Designing a minibinder for a Coprobacter T9SS type A sorting domain-containing protein

How does a helical binder cover greasy side chains on a set of strands while satisfying the polar groups beside them? This site on the T9SS type A sorting domain-containing protein from Coprobacter poses that problem.

Target sequence: MALGLISAFNSFFTSDTKIRYTLSEDVVNANLYIYNMQGTQIKNISGLSGGAGVITINGRELKAGMYIYTLIADGKEVDTKRMILTD

Starting binder, 67 residues: SEEDLKKQAETLISKIREQLKNGDLDTPQIIKKLQTLVKLGRKMKGDKALRKEIEDLKEEVADAANQ

The binder's second and third helices face hydrophobic target residues F12, M66 and I84, along with the target's polar R82, T86 and D87. Every structure and outcome here is a computational prediction, untested by experiment. Each mutant alters the best binder so far, called the baseline, and residues belong to the binder unless assigned to the target.

1. Problem: What do T27V in helix 2 and A62M in helix 3 do? Solution: The prediction is about level, so the baseline stays. In the starting design, T27 rests on target M66 and A62 grazes target I84. The mutant cannot be placed reliably, so its contacts are unknown.

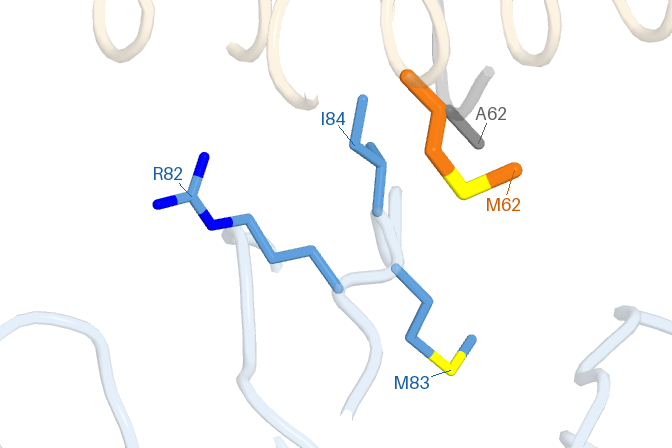
A62M is shown near target R82, M83 and I84, with the old side chain gray, the new one orange and target residues blue. Each close-up shows one of several predicted models, with close polar atoms joined by dashes; the text follows the consensus of the predictions, so the two can differ.

2. Problem: What about T27P with Q35S, both in helix 2? Solution: Predicted binding hardly changes, and neither is kept. The original Q35 lies against target A64 and T86, but the mutant's placement is too uncertain to show what serine or proline does.

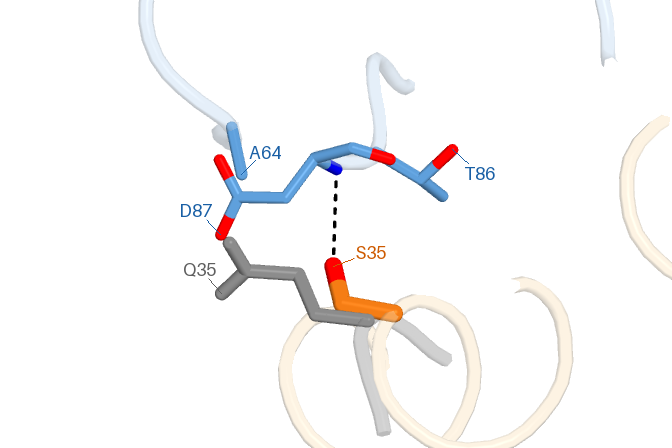
Q35S is shown with target A64, T86 and D87.

3. Problem: How does T27L fare with V38F in helix 2? Solution: It roughly ties with the baseline, which stands. L27 still meets target M66, and F38 covers target F12 and T86 as valine does. Nearby, R42 trades its salt bridge with target D87 for a backbone hydrogen bond. Extra hydrophobic bulk brings no evident net gain.

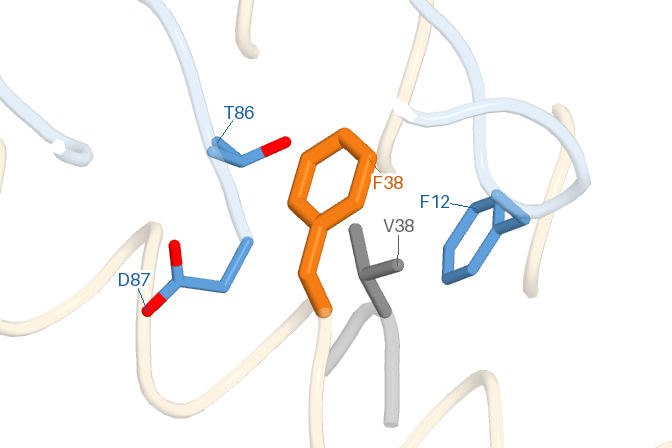
V38F is shown with target F12, T86 and D87.

4. Problem: What follows from L34H in helix 2 and N66Y in helix 3? Solution: The mutant comes out behind in the prediction and is dropped. Baseline L34 skims target I84 and T86, while N66 hydrogen-bonds to the backbone of target R82. Losing that bond could matter, but there is no dependable model of the mutant complex to confirm it.

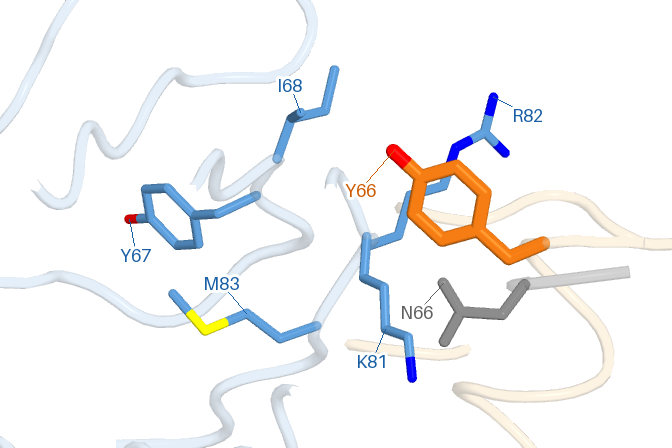
N66Y is laid onto the earlier pose beside target Y67, I68, K81, R82 and M83.

5. Problem: What happens with I31V in helix 2 and V61A in helix 3? Solution: The pair is predicted to boost binding and becomes the baseline. Position 31 moves from target G65 and M66 to target A64 and G65, and position 61 nearly lets go of target I84. Q35 and R42 gain hydrogen bonds to target D87, although the salt bridge goes. Perhaps smaller side chains let the helices settle more comfortably.

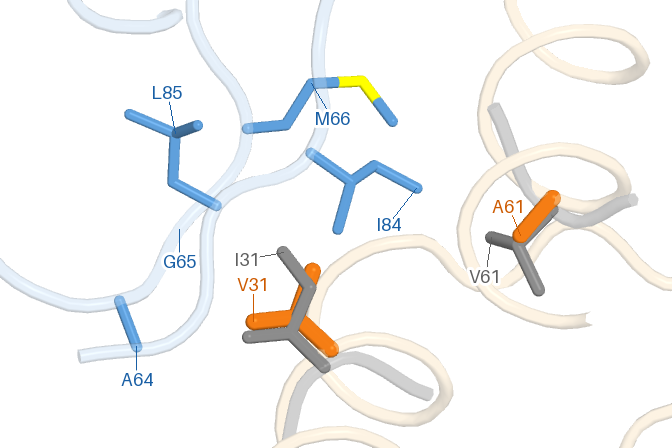
I31V and V61A are shown with target A64, G65, M66, I84 and L85.

6. Problem: How do Q35F and R42L in helix 2 compare with this baseline? Solution: They are predicted to destabilize the complex greatly and are discarded. Q35 hydrogen-bonds to target D87, and R42 to target S15 and the backbones of target F12 and D87. The mutant has no reliable placement, but neither new side chain can make such bonds, a likely cost.

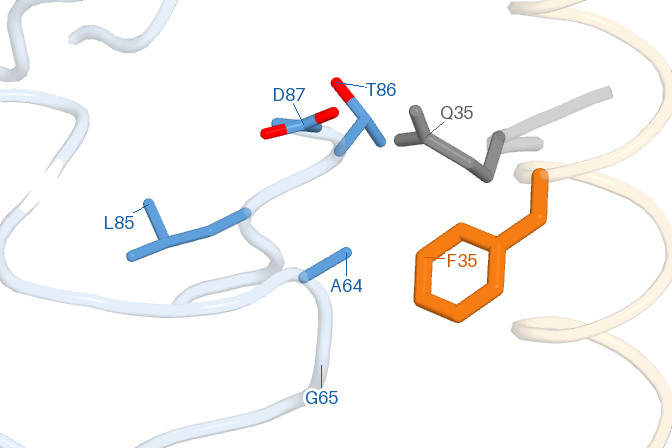
Q35F is shown with target A64, G65, L85, T86 and D87.

7. Problem: What about Q35N with A65V, near the end of helix 3? Solution: This mutant comes out ahead in the prediction, and both mutations carry forward. The shorter amide preserves the hydrogen bonds to target D87. V65 adds target I84 to its packing against target M66 and R82, while losing a backbone hydrogen bond to the latter. Fuller hydrophobic packing may help, though either mutation could be responsible.

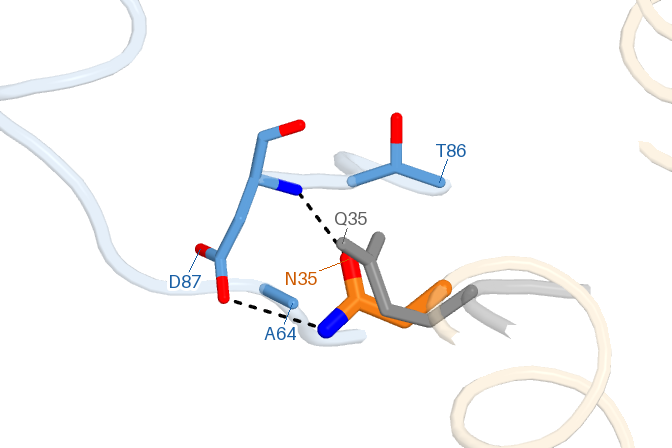
Q35N is shown with target A64, T86 and D87.

8. Problem: What do L25R, in a loop, and the reversal N35Q do? Solution: The mutant is inferior by the score and is set aside. Neither residue at 25 steadily touches the target, Q35 makes the same contacts as N35, and V65 gains a backbone hydrogen bond to target R82. The contacts do not explain the decline.

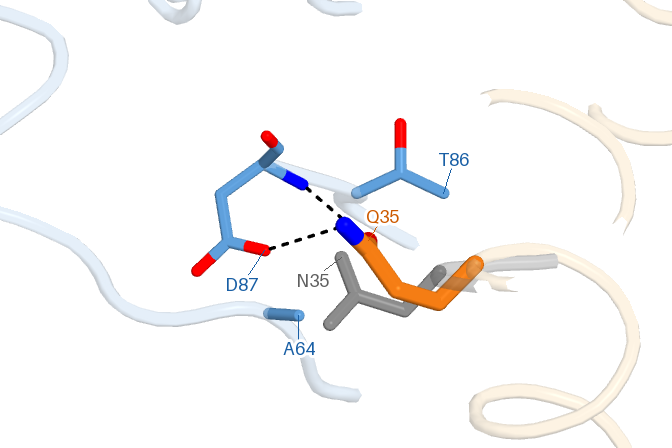
N35Q is shown with target A64, T86 and D87.

9. Problem: How does helix 3 respond to E55K and A62V? Solution: Together they are predicted to stabilize the complex, giving a new baseline. Position 55 gives up its contact with target F12, while V62 packs against target I84, which alanine only brushes. Filling that space is a plausible benefit, but the charge reversal may also contribute.

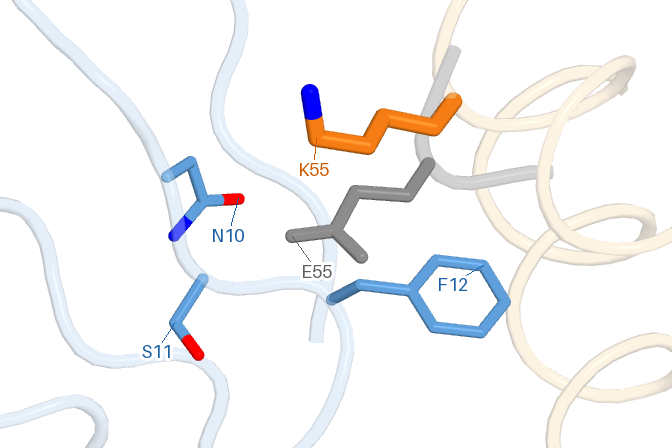
E55K is shown with target N10, S11 and F12.

10. Problem: What follows from V38N and V65E? Solution: They are predicted to diminish binding sharply, so both valines stay. N38 remains against target F12 and T86 and adds hydrogen bonds to both. E65 keeps touching target M66 but exchanges packing on target R82 for a backbone hydrogen bond. The new bonds probably fail to repay the cost of stripping water from polar groups.

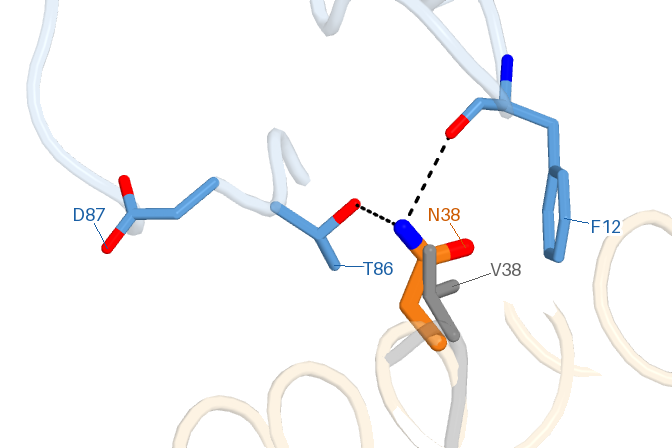
V38N is shown with target F12, T86 and D87.

11. Problem: What happens with L34Q and V65A? Solution: The mutant falls far behind in the prediction and is dropped. In the baseline, L34 leans on target I84, and V65 on target M66 and R82. Lost hydrophobic packing is a reasonable guess, though the mutant's position remains unresolved.

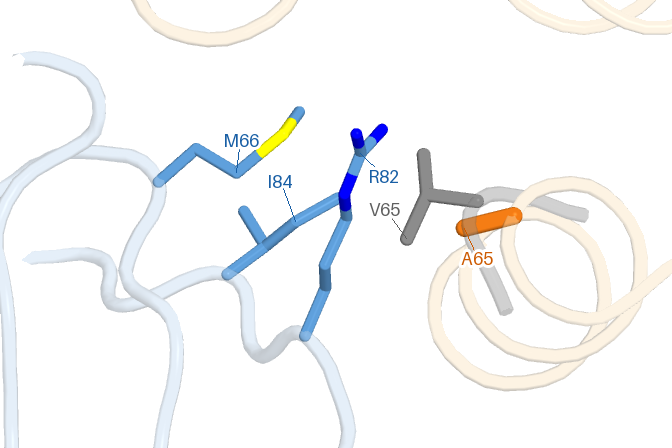
V65A is laid onto the earlier pose beside target M66, R82 and I84.

12. Problem: How do K58R and V62L in helix 3 fare? Solution: They are far inferior by the score, and the baseline holds. K58 packs against and hydrogen-bonds to target N10 and T86, and arginine retains only part of that network. L62 meets target M83 instead of I84. Even chemically conservative mutations can apparently spoil a fit.

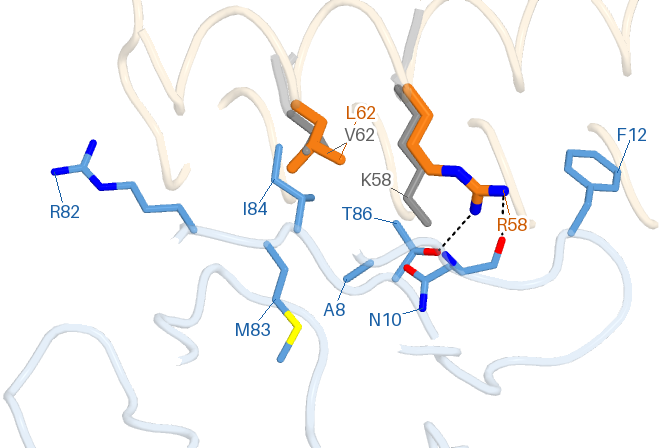
K58R and V62L are shown with target residues including N10, M83, I84 and T86.

13. Problem: What do E2D in helix 1 and T27P do? Solution: They are predicted to boost binding, and both join the baseline. Position 2 has no lasting target contact either way, but P27 rests on target M66, which T27 by now no longer steadily touches. That contact may explain the gain. T27P also appears in the level mutant 2, so its surroundings or companion mutation seem to matter.

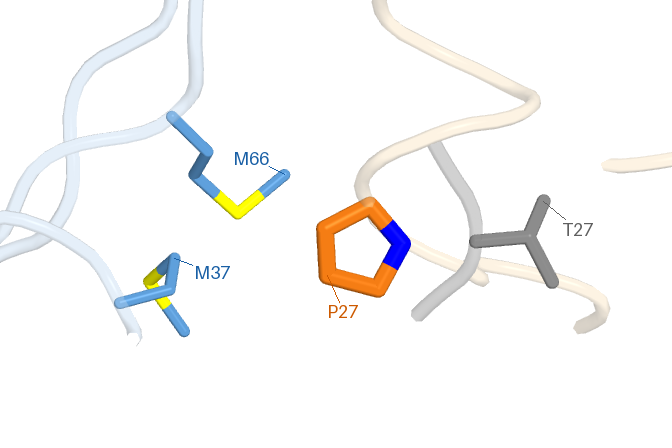
T27P is shown with target M37 and M66.

14. Problem: What about L5K in helix 1 with N35S? Solution: The prediction is essentially unchanged, and neither is adopted. Position 5 stays off the interface. Serine loses the hydrogen bonds to target D87, while R42 gains packing on target F12. Those bonds therefore look dispensable in this setting.

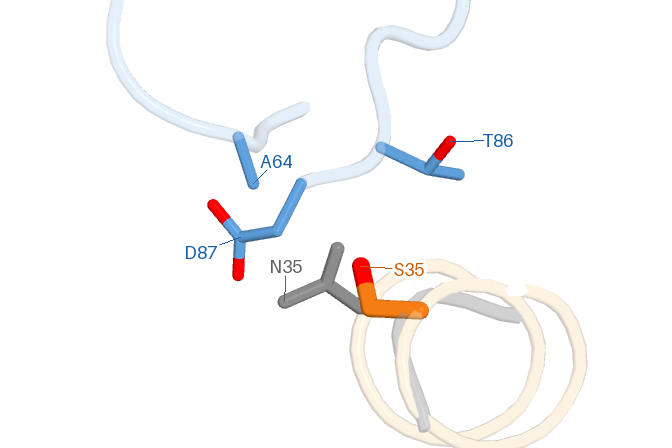
N35S is shown with target A64, T86 and D87.

15. Problem: What follows from K55Y and K58Q? Solution: The pair is predicted to diminish binding, so the lysines remain. K55 now touches target F9. Tyrosine keeps that contact and adds packing and a backbone hydrogen bond at target F12, but Q58 loses the hydrogen bonds to target N10 and T86. That loss, or the reduced positive charge, may outweigh the additions.

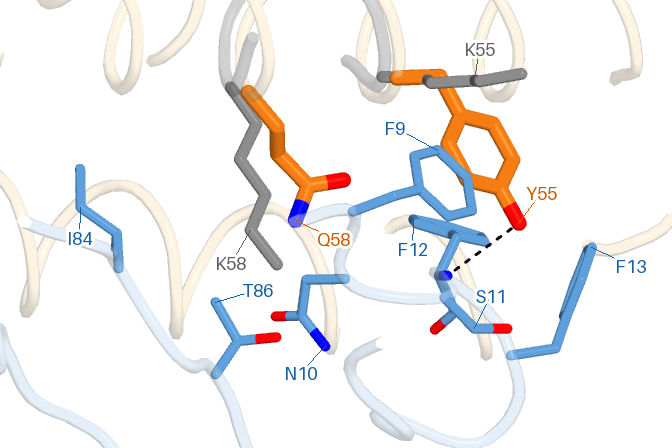
K55Y and K58Q are shown with target residues including F9, N10, F12 and T86.

16. Problem: How does helix 2 respond to V31N and L34Q? Solution: They are predicted to destabilize the complex severely and are discarded. V31 covers target A64, G65 and M66, and L34 meets target I84. No trustworthy arrangement emerges for the mutant, but amides plausibly suit this nonpolar patch poorly. Both mutants carrying L34Q fare badly, although it is never tested alone.

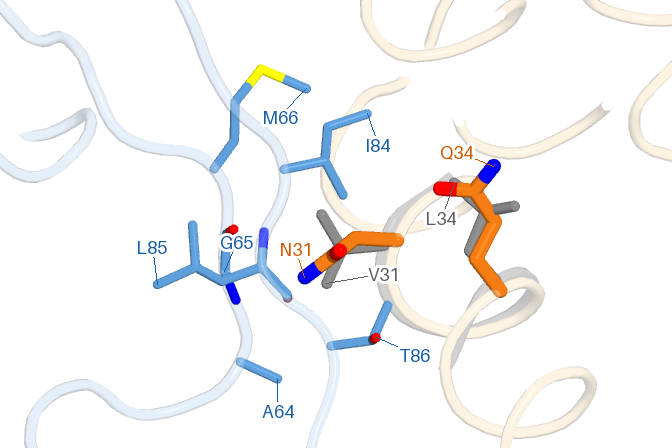
V31N and L34Q are laid onto the earlier pose beside target residues including A64, G65, M66 and I84.

17. Problem: What happens with E59M and A61P in helix 3? Solution: The mutant comes out far behind in the prediction and is not kept. E59 and A61 only graze target F9 and I84, respectively. In the mutant the binder shifts, M59 reaches target A8 and T17, and P61 has no stable partner. Other contacts form, but N35 loses a hydrogen bond to target D87, and R42 one to target S15. Proline inside the helix may distort it, whereas P27 sits near a helix start, where proline is usually tolerated.

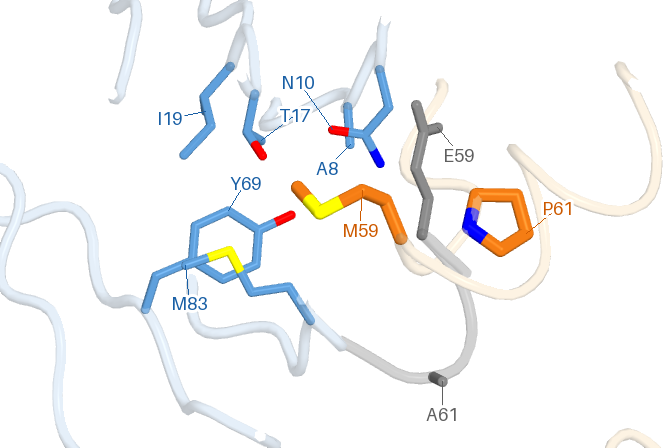
E59M and A61P are shown near target residues including A8, N10 and T17, with the old binder laid onto the new pose.

The best design overall is mutant 13, carrying E2D, T27P, I31V, Q35N, E55K, V61A, A62V and A65V. It is far superior to the start by the score, and its interface is predicted with confidence.

Final sequence: SDEDLKKQAETLISKIREQLKNGDLDPPQIVKKLNTLVKLGRKMKGDKALRKEIKDLKEEAVDAVNQ

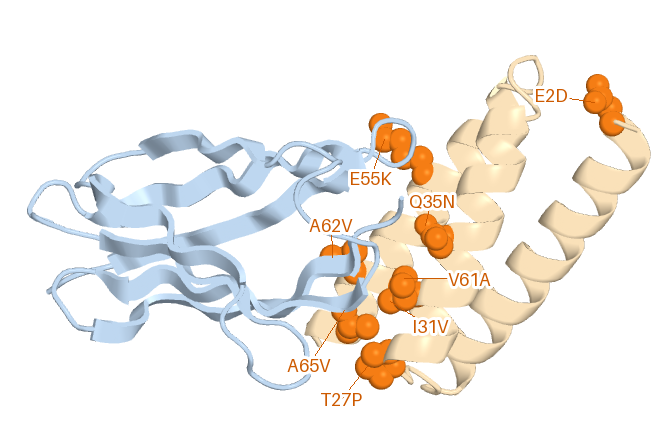
The final complex shows the target in pale blue and the binder in pale orange, with side chains that differ from the start as orange spheres.

What, then, does this target want? The predictions favor a nonpolar face built mostly from compact side chains: P27, V31 and V65 around target M66, L34 and V62 against target I84, and V38 against target F12 and T86, where phenylalanine also seems tolerated.

Around that face they favor hydrogen-bonding side chains: K58 for target N10 and T86, R42 for target S15 and the backbones of target F13 and D87, and N66 for the backbone of target R82. Position 35, beside target D87, appears to accept asparagine or serine.

The predictions argue against polar residues on the nonpolar face, hydrophobic replacements for its polar rim, changes to K58 and proline within helix 3. Because the mutations come in pairs, each preference for a single position remains an inference.